# Swapping residues in a nanobody against cytochrome c

The target is cytochrome c from Paenibacillus.

Target sequence: MTGIVLIIAAVLTGCGSSTPLDGPEDVMRIYRTSCLSCHGTELQGRVGEQTNLQQVGNRLSEEDIRTRIEQGGDIMPDFKSKLKPEEIEALAAWLADKH

Starting nanobody, numbered sequentially like the target: DVQLVESGGGLVQPGGSLRLSCAYSGSISSILYIDWYRQAPGKERELVAGIIFKGPGYADSTNYADSVKGRFTISRDSAKNTVYLQMNSLKPEDTAVYYCNAVSLEDGKVYKYWGQGTQVTVSS

The predicted pose of the binder on its target:
């Protein structure tokens, strides 16, 4: 019984789903429904190197990440009208801690 | 739950073509995307191509590894619940076991499913 030991074990409500998705549940729900298809289950990126988020906090500030989520970019849609500002801020804060 | 069954592998000469099939069943409305991976002997499994399911009335999005762009095409026939990998202009370095992989979102949780793999051998 290894699981995420931390505790996996056993028991805690059984198996954790994915270790890389370690943010607040409300943020993780948004990530799974809106981001995961392009950025992956481990933040590794699925549509080119520019979609890798595993160390995004090393290259972009939280404000830069927030702006990118709001406004989108080349292949990334904008989310300003699809997510509330506080949701975008929470996503950016979570991603900014990825080093 | 999602079940995946690959087929279509075989032996082919350099320059030849094969079409792989990945038949999916079970909770198919929960599938977010299906990828093809391959693993050559002594190497790590690598992503070859992926297809993001967009739902009825929308075109699926596809992506490819650089090593196969222009030669491989991923597609889906939703009436047959099958994803295809058309492989053209095959090279010896394409020799590998090819796996399909599905990622689904079921009741707010992410699940990953793998098929059994199908062997592709490109050899004169």
């Amino acid at each position: 019984m290894t699981g995420i030991v931390l505790i996996i074990a056993a028991v805690l409500t059984g198996c954790g789903s994915s270790t890389p998705l370690d943010g607040p549940e409300d943020v993780m729900r948004i990530y799974r429904t809106s981001c995961l298809s392009c950025h992956g289950t481990e933040l590794q990126g699925r549509v080119g190197e520019q979609t890798n988020l595993q160390q995004v906090g090393n290259r972009l500030s939280e404000e830069d990440i927030r702006t990118r989520i709001e406004q989108g970019g080349d292949i990334m849609p904008d989310f300003k009208s699809k997510l509330k500002p506080e949701e975008i801020e929470a996503l950016a804060a979570w991603l900014a801690d990825k080093h | 739950d999602v079940q995946l069954v690959e087929s279509g592998g075989g032996l082919v000469q350099p320059g030849g073509s094969l079409r792989l099939s990945c038949a999916y069943s079970g909770s198919i409305s929960s599938i977010l995307y299906i990828d093809w991976y391959r693993q050559a002997p002594g190497k790590e499994r690598e992503l070859v191509a992926g297809i993001i399911f967009k739902g009825p009335g929308y075109a699926d999005s596809t992506n490819y590894a650089d090593s196969v762009k222009g030669r491989f095409t991923i597609s889906r026939d939703s009436a047959k619940n099958t994803v295809y990998l058309q492989m053209n202009s095959l090279k010896p370095e394409d020799t590998a076991v090819y796996y399909c992989n599905a990622v689904s979102l079921e009741d707010g949780k992410v699940y990953k499913y793998w098929g059994q793999g199908t062997q592709v051998t490109v050899s004169s």

All structures and binding outcomes here were computed rather than measured.

## L to M at position 32 and Y to R at position 33

These swaps in the binder's CDR1 made the modelled interaction far weaker, so the starting design remained the incumbent. Binder L32 had only grazed target R32, L36 and S37, while Y33 had rested against target S37 and R46. The variant had no reliable pose. An arginine beside target R46 may have been repelled, but the methionine could also have contributed.

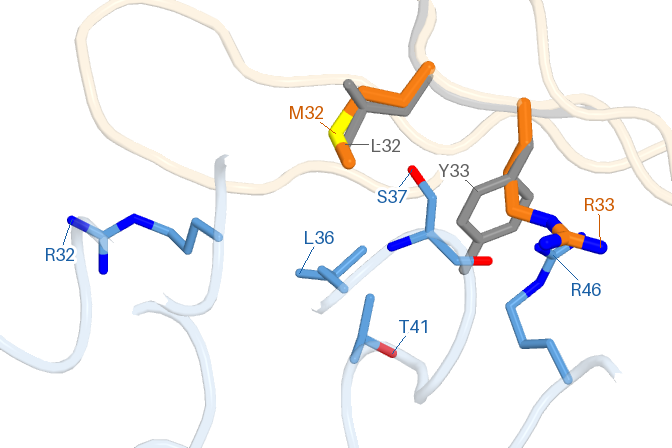
L to M at position 32 and Y to R at position 33, overlaid on the earlier pose near target R32, L36, S37 and R46, with old side chains gray, new ones orange and target residues blue. The close-ups each come from a single predicted structure, whose polar contacts are dashed; the description keeps to bonds found in a majority of the models.

## D to N at position 35 and V to T at position 103

This variant was much less likely to bind, by the model. Binder D35, in CDR1, had formed a salt bridge with target R46, and V103, in CDR3, had brushed target L36 and T41. No dependable pose emerged. Asparagine resembles aspartate but lacks its charge, so losing the bridge is a plausible cause, although the more polar threonine arrived with it.

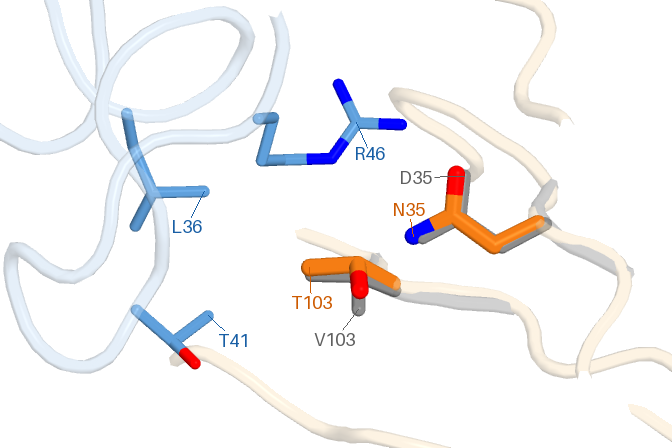
D to N at position 35 and V to T at position 103, overlaid on the earlier pose beside target L36, T41 and R46.

## L to F at position 32 and G to Q at position 50

The modelled interaction weakened sharply. Binder L32 had lain at the edge of the interface, and G50, in CDR2, had made glancing contact with target R46. Both swaps added bulk, which may have crowded the site, but the model could not place the variant well enough to show this.

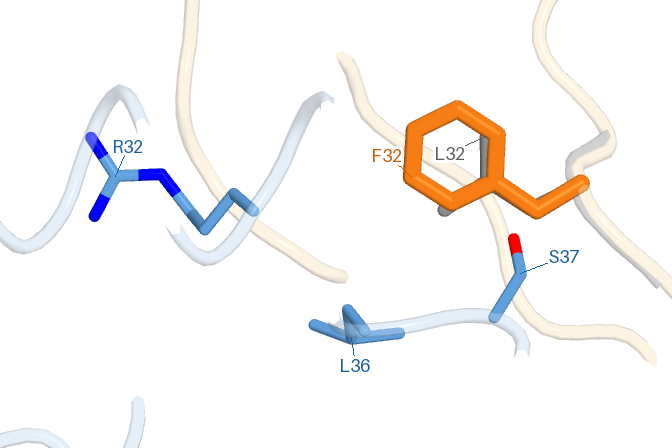
L to F at position 32, overlaid on the earlier pose near target R32, L36 and S37.

## I to L at position 51 and K to Y at position 112

By the model, this pair made binding less likely. Binder I51, in CDR2, had no lasting contact with the target. K112, in CDR3, had lain against target T41, hydrogen-bonded to it and formed a salt bridge with target E42. Tyrosine could not supply that bridge, but the variant's placement was uncertain and neither swap was isolated.

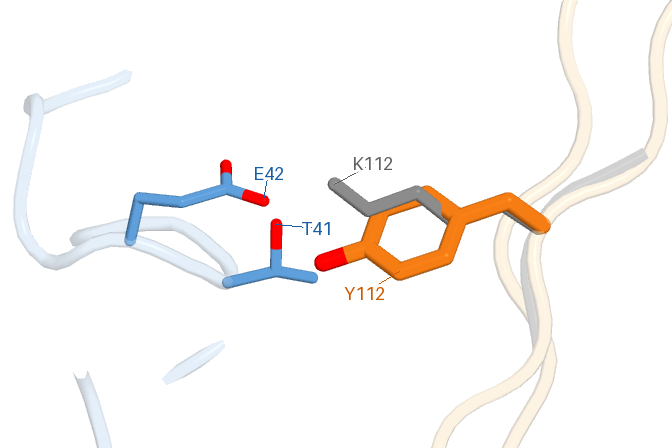
K to Y at position 112, overlaid on the earlier pose beside target T41 and E42.

## Y to Q at position 33

This swap alone left the modelled interaction far weaker. The ring of binder Y33 had lain against target S37 and R46, and with glutamine the model found no convincing arrangement. A flat aromatic face is a good partner for an arginine side chain, and a flexible amide probably could not replace it.

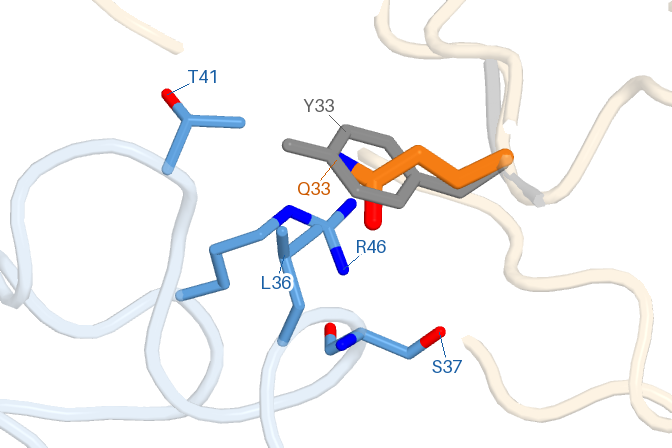
Y to Q at position 33, overlaid on the earlier pose near target S37 and R46.

## V to A at position 103 and G to H at position 108

Binding became much less likely, by the model, with these CDR3 swaps. Binder V103 had lightly met target L36 and T41, and the backbone of G108 had hydrogen-bonded to target R32. The variant lacked a trustworthy pose. Alanine may have left a gap, or histidine may have disturbed the loop.

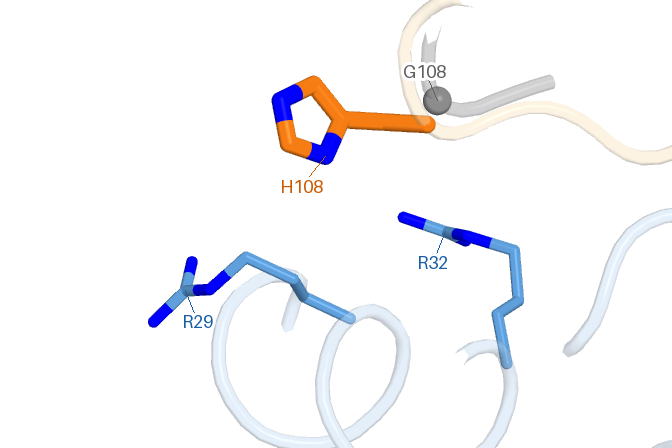
G to H at position 108, near target R29 and R32.

## G to Y at position 108 and K to E at position 112

The modelled interaction grew stronger, and this variant became the incumbent. Binder Y108 kept the backbone hydrogen bond to target R32 and added contact with R29 and T33 on the same helix. Binder E112 lost the lysine's links to target T41 and E42, so those were evidently dispensable here. The added surface could have helped, as could a more negative binder facing an arginine-rich site.

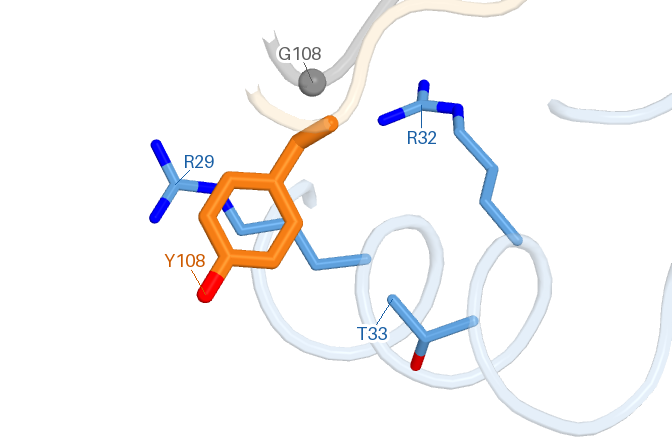
G to Y at position 108, beside target R29, R32 and T33.

## Y to G at position 108 and K to R at position 109

The modelled interaction stayed about the same, and the incumbent was kept. Binder G108 gave up the ring's contacts with target R29 and T33 but retained the backbone bond to R32. Neither side chain at neighbouring position 109 engaged the target steadily. This suggested that the tyrosine was not essential, although the pose also shifted.

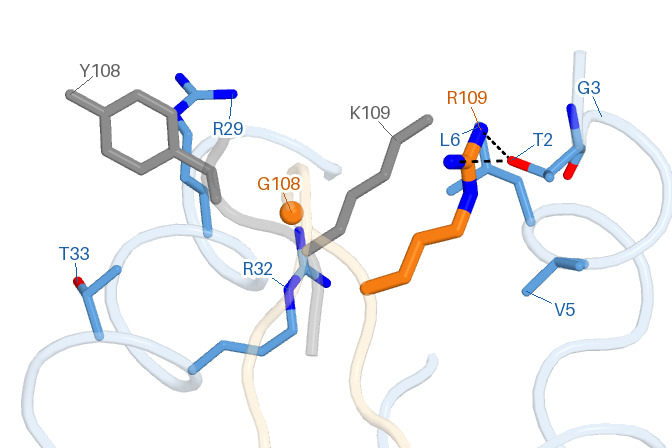
Y to G at position 108 and K to R at position 109, with target residues including R29, R32 and T33.

## Y to R at position 33 and I to V at position 52

This variant was far less likely to bind, by the model, and could not be placed reliably. Binder Y33 and the CDR2 residue I52 had both rested on target S37, with Y33 also against R46. Valine shortened one side chain, but the earlier glutamine result made the missing ring the likelier cause.

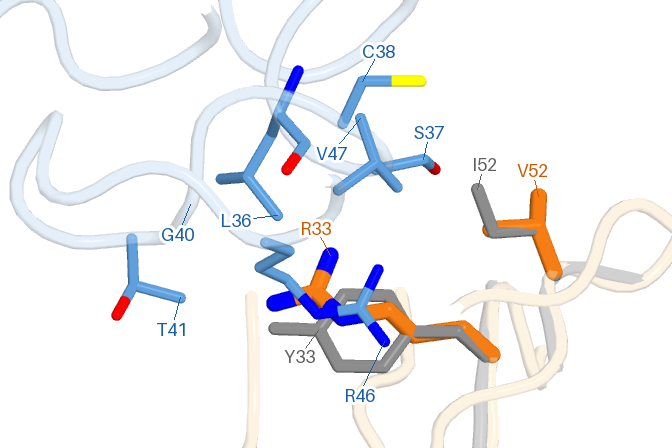
Y to R at position 33 and I to V at position 52, overlaid on the earlier pose near target S37, R46 and V47.

## I to Q at position 52 and Y to E at position 108

Together these swaps weakened the modelled interaction. Binder Q52 stayed against target S37 and added a hydrogen bond to its backbone. E108 kept the backbone bond to target R32 and traded the ring's packing for a salt bridge with R29, but came close to the similarly charged target E25. Repulsion, or the cost of burying polar groups, may have outweighed the new bonds.

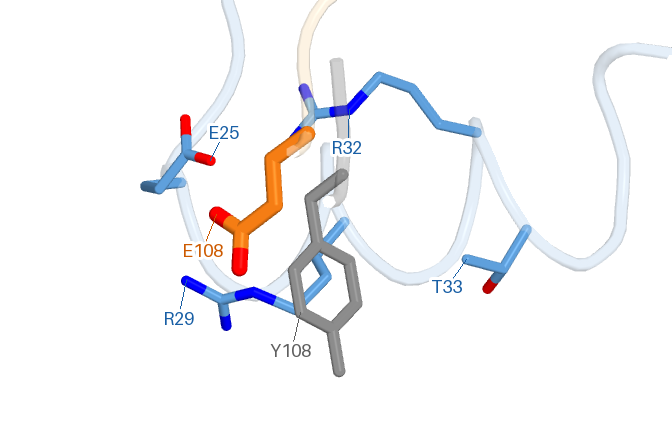
Y to E at position 108, among target E25, R29, R32 and T33.

## L to F at position 105 and Y to T at position 108

A much weaker modelled interaction followed, with no credible pose. Binder L105, in CDR3, had nestled against target R32 and T33, next to where Y108 met the helix. Since even glycine had been tolerated at 108, the ring's loss seemed an insufficient explanation. Phenylalanine may have been too bulky, or the branched threonine may have strained the loop.

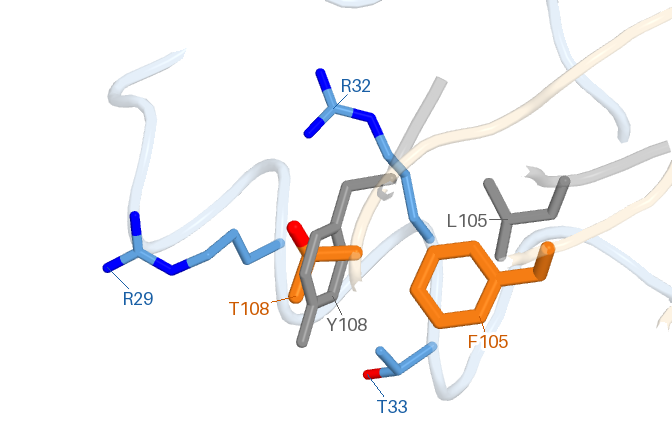
L to F at position 105 and Y to T at position 108, near target R29, R32 and T33.

## L to M at position 105 and Y to F at position 108

These conservative swaps made binding less likely, by the model. Binder M105 met target R32 and T33 as leucine had. F108, lacking only the tyrosine's hydroxyl, still lay against target R29 and T33 and kept the backbone bond to R32. The contacts did not explain the decline.

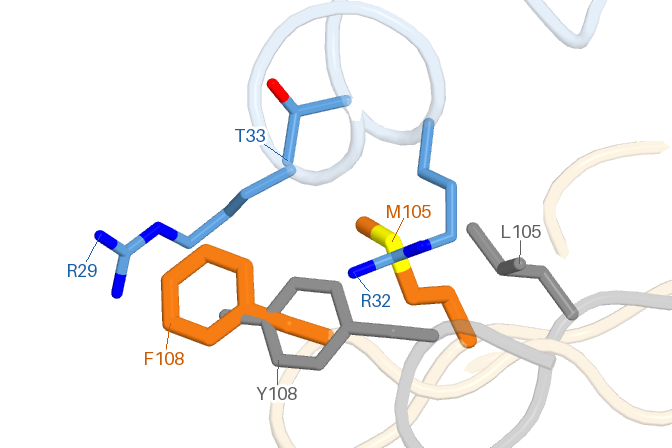
L to M at position 105 and Y to F at position 108, beside target R29, R32 and T33.

## L to Y at position 32 and Y to K at position 108

The modelled interaction was far weaker, and the pose was uncertain. Binder Y108 had lain against target R29 and bonded to R32, so lysine put a positive charge where repulsion was plausible. Tyrosine at binder position 32 also added bulk where leucine had only skimmed the target. Either could have been responsible.

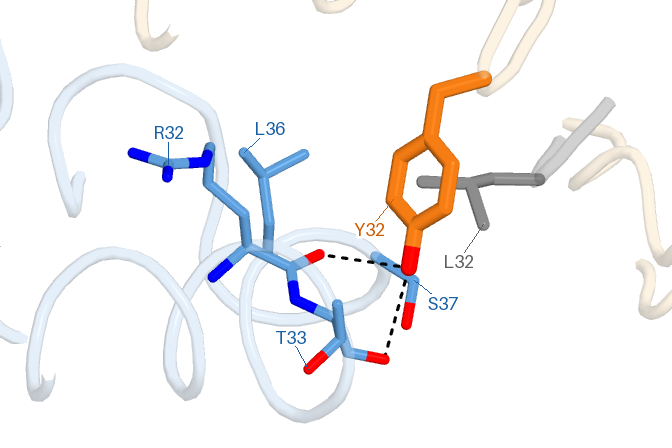
L to Y at position 32, near target R32, T33, L36 and S37.

## Y to D at position 108 and Y to W at position 113

This variant was more likely to bind, by the model, and took over as the incumbent. In a shifted pose, binder D108 lost contact with target T33 but formed salt bridges with R29 and R32, still lying against R29 and keeping the backbone bond to R32. Target E25 was close, as it had been for glutamate, but engaging R32 as well may have offset the repulsion. Neither residue at CDR3 position 113 touched the target consistently, though an indirect effect remained possible.

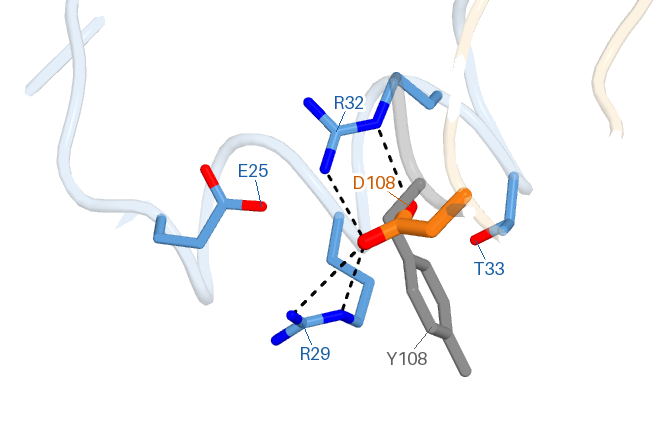
Y to D at position 108, among target E25, R29, R32 and T33.

## D to K at position 35 and V to R at position 110

These swaps greatly weakened the modelled interaction and left no dependable pose. Binder D35 had paired with target R46, and V110, in CDR3, had sat against target R32 and L36. Each swap put a positive charge beside a target arginine, so repulsion probably compounded the loss of a salt bridge and a compact hydrophobic contact.

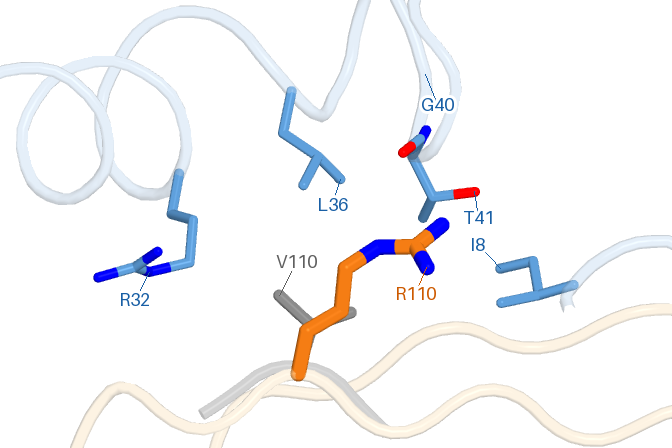
V to R at position 110, overlaid on the earlier pose near target R32 and L36.

## L to S at position 105

By the model, this single swap made binding far less likely. Binder L105 had covered part of the helix at target R32 and T33, and the serine variant could not be placed with confidence. A small polar side chain probably left that surface uncovered, suggesting that hydrophobic bulk mattered even beside a charged residue.

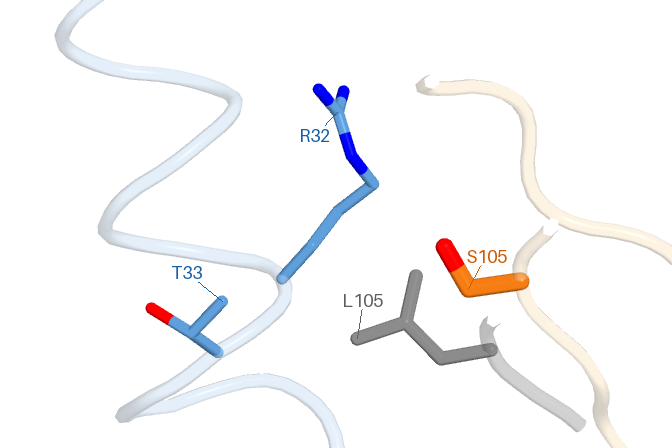
L to S at position 105, beside target R32 and T33.

## I to T at position 52

The modelled interaction strengthened, making this variant the incumbent. Binder I52 had leaned on target S37, whereas T52 hydrogen-bonded to target R46. Threonine keeps isoleucine's branching close to the backbone but adds a hydroxyl, which probably suited the arginine. Elsewhere, binder E112 gained a hydrogen bond to target T41, so part of the benefit may have been indirect.

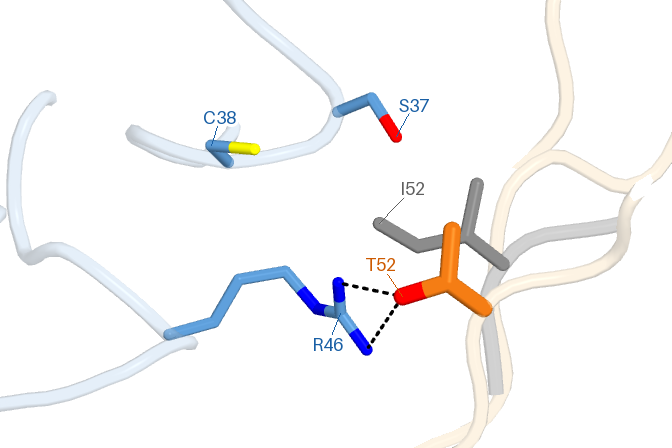
I to T at position 52, near target S37, C38 and R46.

## L to Y at position 32 and D to N at position 108

The variant was much less likely to bind, by the model. Binder N108 still met target R29 and hydrogen-bonded to R32, but the salt bridges vanished along with the unfavourable charge near E25. Binder Y32 pressed on target L36 and S37, which leucine had only brushed. Meanwhile, binder Y37 gained a hydrogen bond to target Q44, and binder L105 lost contact with target T33. The missing charge may have been costly, or the larger ring may have displaced the binder.

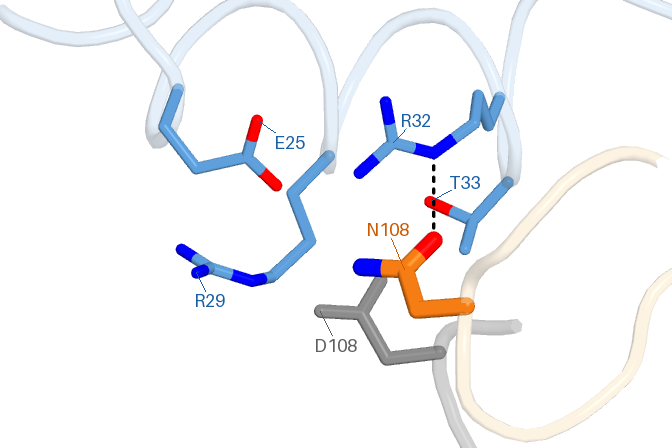
D to N at position 108, among target E25, R29, R32 and T33.

## The resulting design

The best design overall was the incumbent from I to T at position 52. It also carried G to D at position 108 (by way of tyrosine), K to E at position 112 and Y to W at position 113. Its modelled interaction was far stronger than the starting design's, and its interface was predicted with confidence.

Final sequence: DVQLVESGGGLVQPGGSLRLSCAYSGSISSILYIDWYRQAPGKERELVAGITFKGPGYADSTNYADSVKGRFTISRDSAKNTVYLQMNSLKPEDTAVYYCNAVSLEDDKVYEWWGQGTQVTVSS

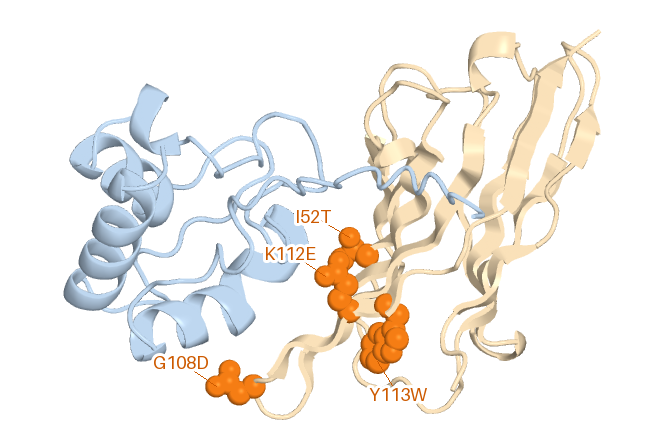
The whole final complex, with the target pale blue, the binder pale orange and side chains that differ from the start as orange spheres.

## What the predictions favor against this target

The predictions favored surrounding the target's loop residue R46 with complementary chemistry: an aromatic ring at binder position 33, an acid at 35 and a small hydroxyl-bearing side chain at 52. Single swaps supported the choices at 33 and 52, while D35 was only changed alongside other residues. The binder's framework helped too, with L47 against target R46, and N63 bonding to the backbone of R46 and touching target V47.

Along the target helix, they favored leucine at binder position 105 against R32 and T33, and valine at 110 against R32 and L36. Aspartate at 108 paired with target R29 and R32, though its benefit was never isolated. Binder V103 and E112 completed the interface at target T41.

The changes to avoid, by the model, were removing the Y33 ring or replacing L105 with a small polar residue. Paired swaps also argued, less firmly, against replacing binder L32, neutralizing D35 or D108, and putting positive charges opposite the target's arginines.